# Tuning a minibinder against a Rhodobacterales toxin

The target is a toxin from Rhodobacterales, or possibly one domain of it: MPEIKFTNAARRDLKSIFTYSTRKWGQQQAKRYADQLFVHVEKIASDAVFSKNIPSTPRDLRQSSVGRHLIIFEQTDGQILIVRVLHEAMDITRHIGQSD

The starting minibinder is: MSEERRGLSPEQRRNARKFAYERADLILEVRGEQPKASPEDKRRLRRKLHRYRRAIARGESEERVSRLLREAKAFLNRIQQ

The two are predicted to dock like this:
Amino acid sequence: MPEIKFTNAARRDLKSIFTYSTRKWGQQQAKRYADQLFVHVEKIASDAVFSKNIPSTPRDLRQSSVGRHLIIFEQTDGQILIVRVLHEAMDITRHIGQSD
Amino acid sequence: MSEERRGLSPEQRRNARKFAYERADLILEVRGEQPKASPEDKRRLRRKLHRYRRAIARGESEERVSRLLREAKAFLNRIQQ
């Protein structure tokens, strides 16, 4: 399994998701959803889930869907960098780190 | 499945452990920011997480790292009841 890292933006995304989920569903459901997201990251790293390129970006970024979110990541030698975790309704191009 | 469980290299095992530590840190950090915990309780949680992170950075035993994590989780669960 490659090394998995999170950008500061991805960490903030996860904080926002957990805050929202706790408010909407309570802490127990929010924990289950956060666990689902982390299990999916592990599957990305082991190449066990579908992912696809994000068109119209200069970087080699990929996306993978889980629940109501898209995990945006970059894969390099021995490393998976989680760049963002965006809600499925968001405009990916507007929210990717270089545009930030 | 069983092959992956048995066939992990030392580097792959180290990477899996690093991810487990990062996952636990992220979960506790975001949970600690959610509750209407007092400023004192938030400071105590931050100190517990600091000890956990420091133990990882210093390469301390997995037993000590696991104990520090359990202590932080237990504290967080108490202040969120």
């Amino acid at each position: 399994m490659p090394e998995i890292k999170f950008t500061n933006a991805a960490r903030r995304d996860l904080k926002s998701i957990f805050t929202y989920s706790t408010r909407k569903w309570g802490q127990q459901q929010a924990k289950r959803y956060a666990d689902q997201l982390f299990v999916h990251v592990e599957k990305i790293a082991s190449d066990a889930v579908f992912s696809k390129n994000i068109p119209s970006t200069p970087r080699d970024l990929r996306q993978s869907s889980v629940g109501r979110h898209l995990i945006i990541f970059e894969q390099t030698d021995g490393q998976i960098l989680i760049v963002r975790v965006l809600h499925e309704a968001m405009d990916i191009t507007r929210h990717i780190g270089q545009s930030d | 499945m069983s092959e992956e469980r048995r066939g992990l290299s030392p580097e792959q095992r180290r990477n899996a452990r690093k991810f487990a530590y990062e996952r636990a840190d992220l979960i506790l950090e975001v949970r600690g920011e959610q509750p209407k915990a007092s400023p004192e309780d938030k400071r105590r949680l931050r100190r517990k997480l600091h000890r956990y992170r420091r133990a990882i950075a210093r390469g301390e035993s997995e037993e000590r790292v696991s104990r520090l994590l359990r202590e932080a989780k237990a504290f967080l669960n108490r202040i969120q009841q």

All structures and binding effects described here come from computation rather than measurement.

## The first helix and the target's N-terminus

The first mutant, Q to E at position 12 of the binder, is predicted to bind about as well as the start. Q12, in the first helix, rests against target M1. Glutamate keeps that contact and adds a hydrogen bond to M1's backbone, with no evident benefit. The starting sequence remains the working design.

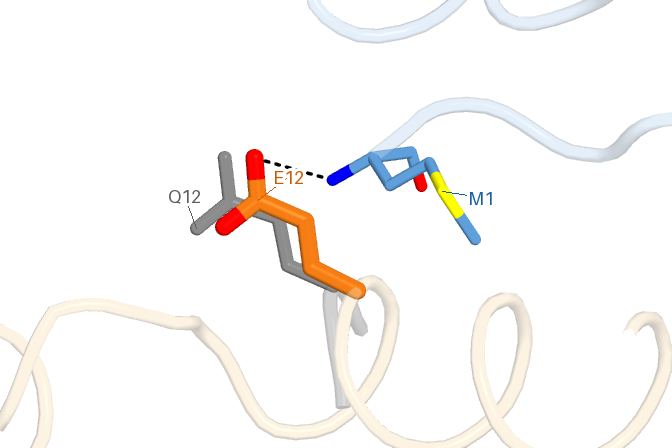
Q to E at position 12 beside target M1, with the old side chain gray, the new one orange and the target blue. These views use one predicted model apiece and draw its polar contacts as dashes; only those that persist from model to model count as bonds in the text.

Once N to Y at position 15, D to E at 25 and R to Y at 31 are made, the predicted interaction weakens. Binder N15 normally hydrogen-bonds to the backbone of target M1 and lies against P2 and E3, while binder R31 touches target F18. The mutant cannot be placed reliably, so the cause is unclear.

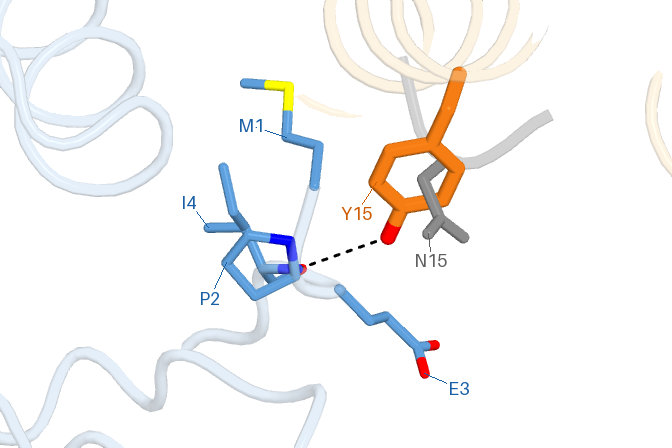
N to Y at position 15, with target M1, P2, E3 and I4.

Combining F to Y at position 19, E to D at 29 and Q to E at 34 is roughly neutral for predicted binding. Binder F19 sits in a largely hydrophobic patch formed by target I4, F6, F38, V41 and E42. Tyrosine keeps a ring there and hydrogen-bonds to F38's backbone. Binder D29 gains a salt bridge to target K15, but binder Q80 loses its hydrogen bond to target Q27. The mutations are not kept.

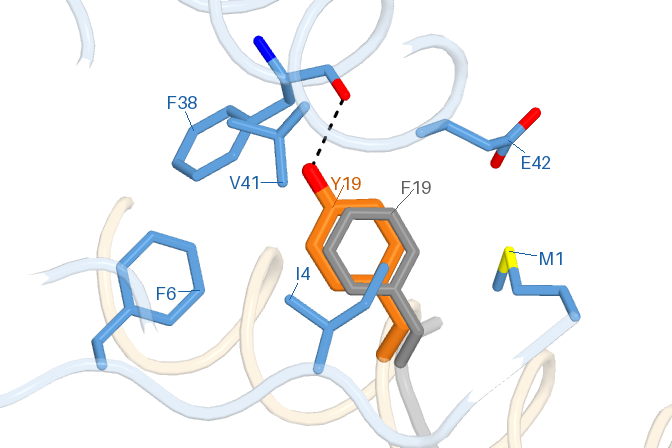
F to Y at position 19, among target M1, I4, F6, F38, V41 and E42.

For N to M at position 15, E to R at 29 and Q to V at 34, the computed verdict is far worse binding. Methionine lacks asparagine's hydrogen-bonding amide, and arginine may be repelled by target K15, but without a dependable pose these are only possibilities.

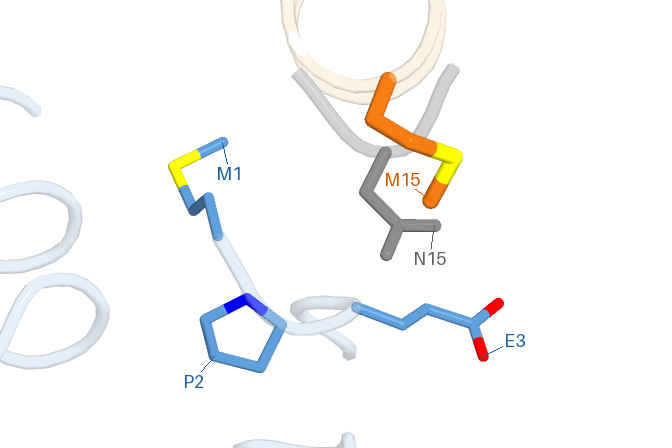
N to M at position 15, laid onto the earlier design's pose, with target M1, P2 and E3.

The sequence containing N to K at position 15, R to L at 31 and N to A at 77 is expected to bind more loosely. Binder N77, in the third helix, has no steady target contact to lose, so suspicion falls on the other two. Again, the mutant's placement is too uncertain to tell.

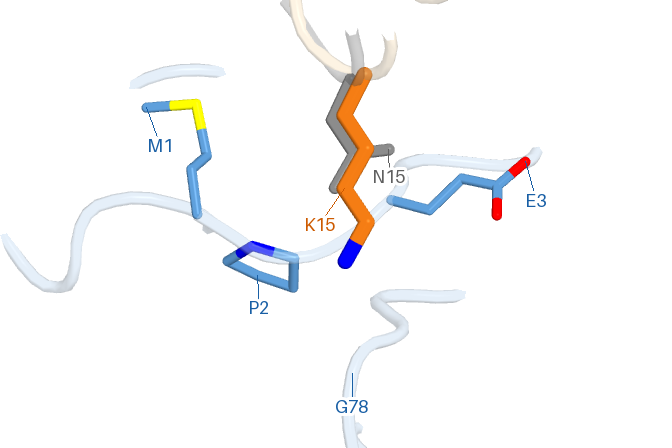
N to K at position 15, with target M1, P2, E3 and G78.

## Around target R11 and K15

Q to Y at position 12, E to Q at 22 and E to P at 29 make predicted binding worse. No trustworthy pose emerges, though chemistry offers clues: glutamine cannot keep binder E22's salt bridge to target R11, and proline tends to disrupt helices.

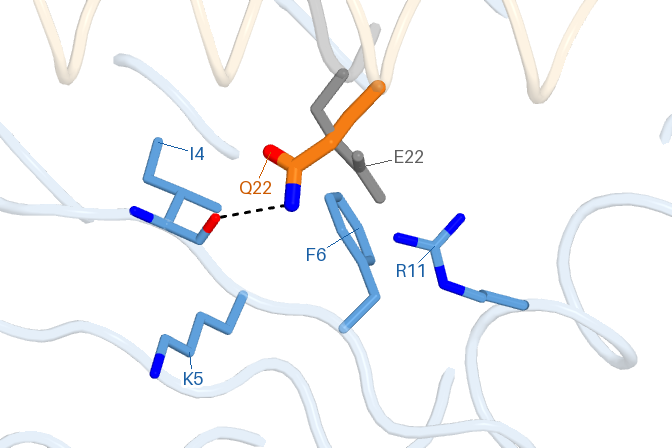
E to Q at position 22, with target I4, K5, F6 and R11.

Once E to A at position 29 is made alone, the modelled interaction is about as strong as before. Neither side chain steadily touches the target, and the loss of binder E33's salt bridge to target K15 appears to cost little. The working design keeps E29.

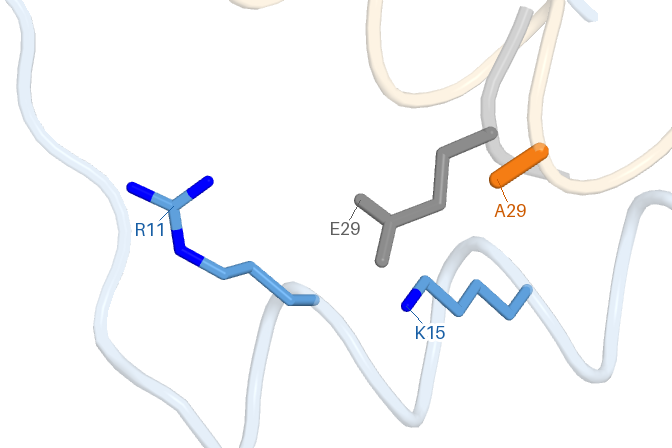
E to A at position 29, with target R11 and K15.

E to Y at position 22 is strongly favorable for predicted binding. The glutamate touches target F6 and forms a salt bridge with R11, whereas tyrosine lies against both and hydrogen-bonds to R11. A broad ring with a polar tip plausibly suits this aromatic and charged surface.

The neighbors respond too. Binder D25 takes over the salt bridge to R11, while binder I27 and E29 settle against target F18 and K15, respectively. Y22 joins the working design.

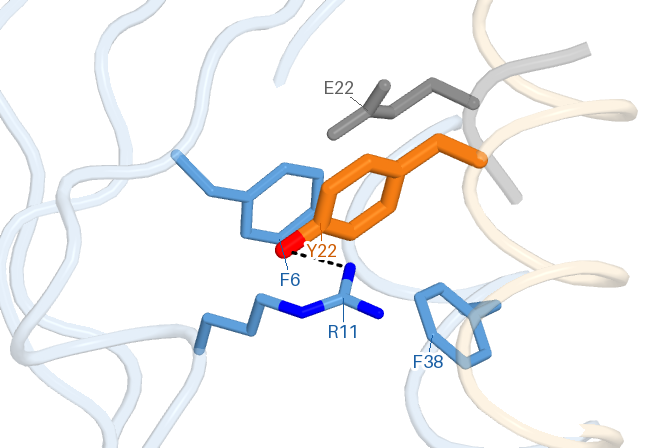
E to Y at position 22, with target F6, R11 and F38.

The computed verdict on F to L at position 19, L to F at 26 and E to S at 29 is a large drop in binding. The smaller L19 no longer reaches target M1 or F38, and F26 loses touch with target R11. Serine gives up the salt bridges that E29 now makes to target R11 and K15. Any of these losses could contribute.

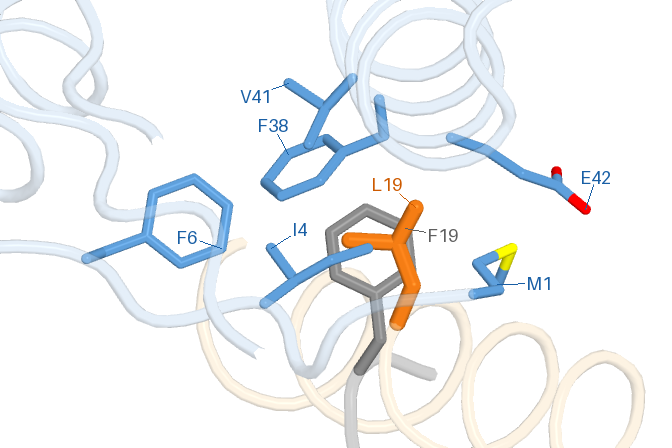
F to L at position 19, among target M1, I4, F6, F38, V41 and E42.

## The far end of the first helix

The sequence containing P to S at position 35 is predicted to bind more tightly. This loop position has no steady target contact either way, but neighboring binder Q34 now rests on target T19. Removing the rigid proline may let the helix end sit closer. S35 is carried forward.

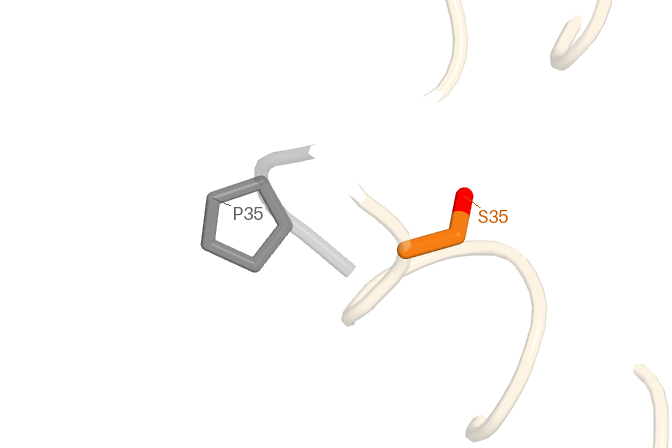
P to S at position 35, with the old binder laid onto the new pose and no target residue near enough to draw.

N to Y at position 15, Y to V at 22 and R to L at 31 make modelled binding far worse. Y15 loses the hydrogen bond to target M1. V22 touches target F6 and F38 but not R11, which also loses its links to binder D25, L26 and E29. The contacts of L31 with target F18 and Q27 apparently cannot compensate.

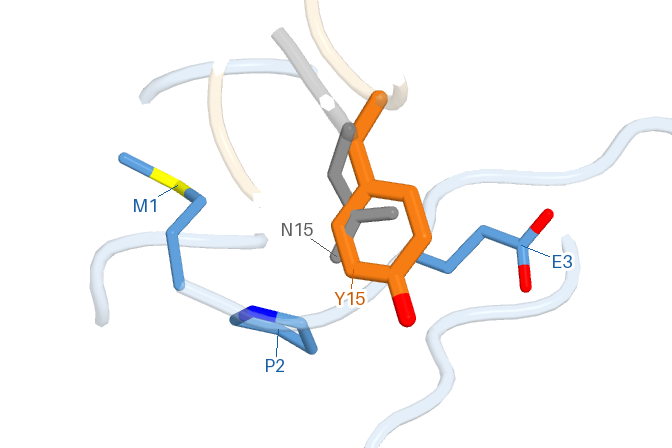
N to Y at position 15, with target M1, P2 and E3.

Once R to K at position 23, R to F at 31 and L to Y at 76 are made, the predicted interaction strengthens. K23 stays against target F38 but switches its salt bridge from target D35 to E42. Where R31 only grazes target Q27, F31 lies against Q27, A30 and K31, and its backbone hydrogen-bonds to Q27. An uncharged ring may suit the nearby lysine better than arginine does. From the third helix, Y76 adds a hydrogen bond to target K31. All three enter the working design, with their separate contributions unresolved.

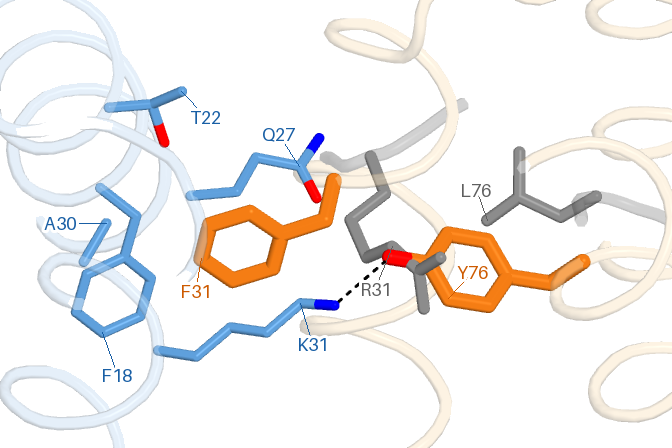
R to F at position 31 and L to Y at 76, with target F18, T22, Q27, A30 and K31.

Q to K at position 34 is unfavorable for predicted binding. By now binder Q34 touches and hydrogen-bonds to both target T19 and T22, while lysine merely rests on T19. An amide can donate and accept hydrogen bonds, which probably makes it the better partner for threonine hydroxyls.

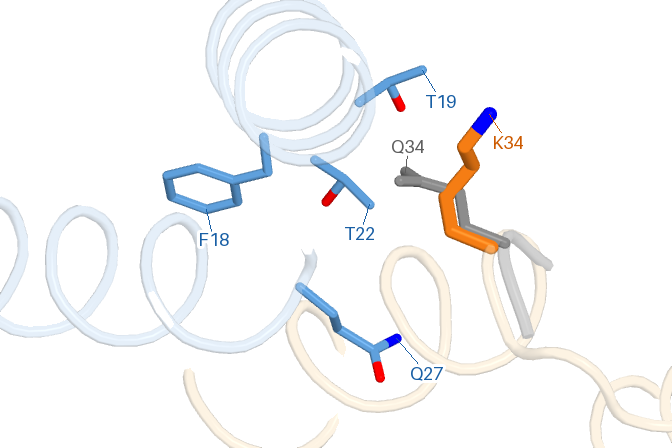
Q to K at position 34, with target F18, T19, T22 and Q27.

## The polar edges of the interface

For D to N at position 25, the computed verdict is weaker binding. Asparagine is similar in size but uncharged, and the salt bridge to target R11 fades to a glancing touch. Binder E29 also stops resting against target K15. Binder R53 no longer sits near the like-charged R11, but the lost attraction seems to matter more.

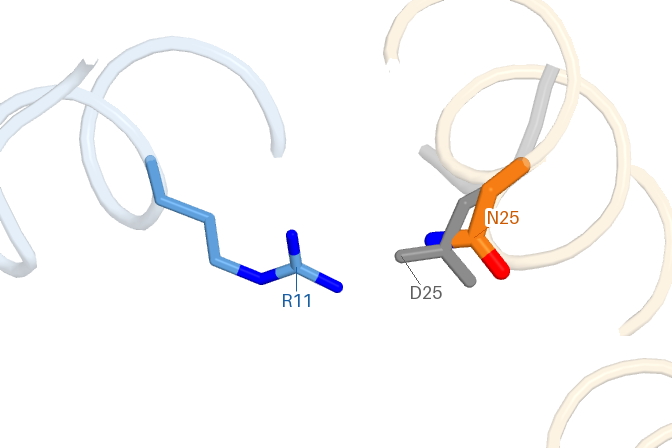
D to N at position 25, with target R11.

The sequence containing Y to G at position 76 is expected to bind about as tightly as the working design. The hydrogen bond to target K31 disappears at little cost, suggesting that the earlier gain comes from binder K23, F31 or both. Y76 stays in place.

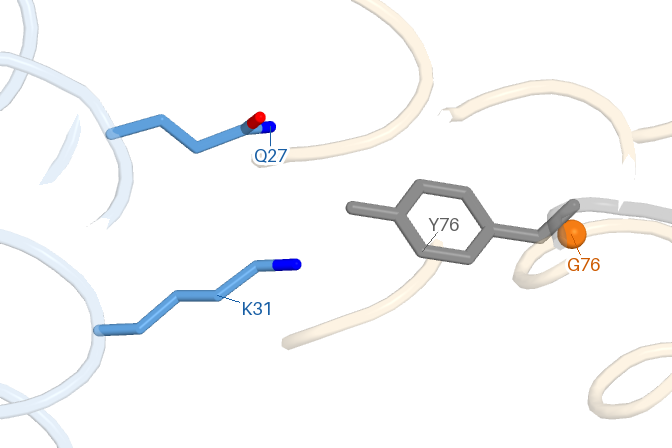
Y to G at position 76, with target Q27 and K31.

Y to E at position 22, Q to E at 34 and D to A at 41 make predicted binding worse. E22 recovers its salt bridge to target R11, but binder D25 and E29 lose theirs, and binder L26 leaves target L14. E34 trades the threonine hydrogen bonds for a salt bridge to target R23. Binder position 41 has no steady target contact, so the other two are likelier causes.

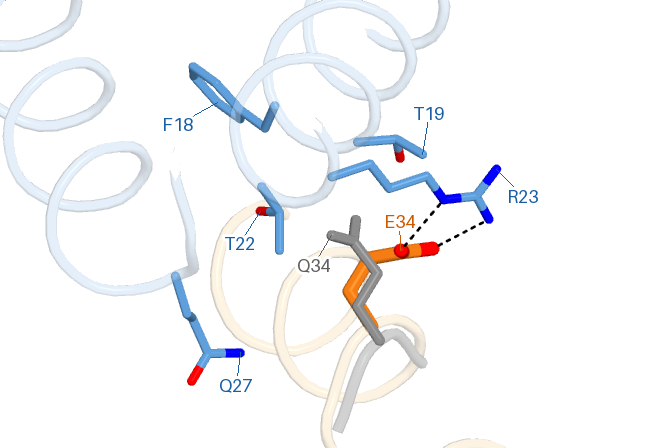
Q to E at position 34, with target F18, T19, T22, R23 and Q27.

Once E to L at position 29 is made, the modelled interaction is badly undermined. Leucine only brushes target K15 and cannot replace the salt bridges to R11 and K15. Binder D25 and L26 lose their hold on R11 as well. Alanine is tolerated here in the starting design, so the charge seems to matter only once the binder is seated to use it, as it is after Y22 arrives.

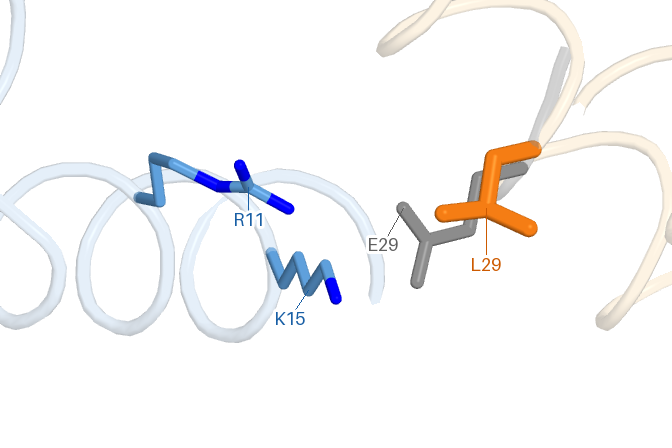
E to L at position 29, with target R11 and K15.

Together, Q to L at position 12, N to D at 15 and A to D at 16 are strongly unfavorable for predicted binding. L12 loses a faint contact with target M1, which D16, like the alanine, only grazes. D15 drops the hydrogen bond to M1 and puts a negative charge beside target E3. That repulsion is a plausible cause, though it is not tested alone.

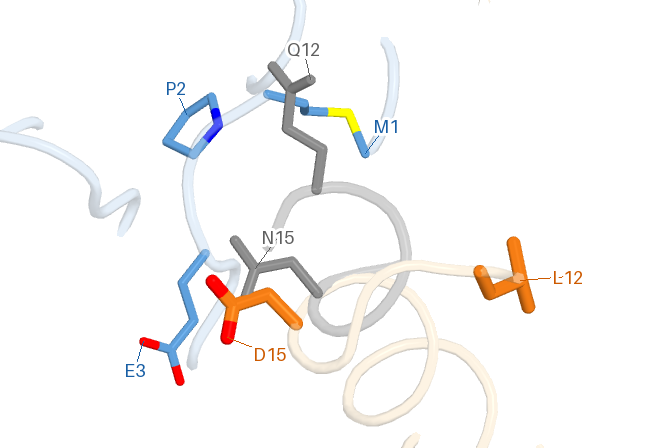
N to D at position 15 and Q to L at 12, with target M1, P2 and E3.

## The interface as a whole

The best design carries E to Y at position 22, R to K at 23, R to F at 31, P to S at 35 and L to Y at 76. Its interface is modelled with confidence, and it is predicted to bind far better than the start.

Its sequence is: MSEERRGLSPEQRRNARKFAYYKADLILEVFGEQSKASPEDKRRLRRKLHRYRRAIARGESEERVSRLLREAKAFYNRIQQ

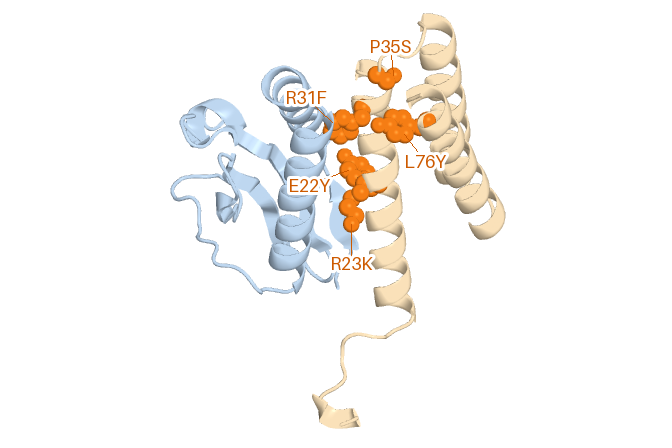
The final complex, with the target pale blue, the binder pale orange and side chains that differ from the start as orange spheres.

The predictions favor a binder whose first helix does most of the work. Its hydrophobic face places an aromatic ring at 19 against target I4, F6 and F38, backed by binder L26, I27 and V30. Around target R11 and K15, they favor tyrosine at 22 with acidic residues at 25 and 29. Farther along, they favor an amide at 34 for the target's threonines, serine over proline at 35, and K23 with F31, a pair never tested apart. Positions 12 and 76 look more forgiving.

Binder N15 seems worth keeping for the target's N-terminus, although every replacement comes with other mutations. Above all, the predictions argue against removing the ring at 22, neutralizing 25 or 29 once their salt bridges have formed, and putting lysine at 34. More tentatively, they also disfavor a negative charge beside target E3.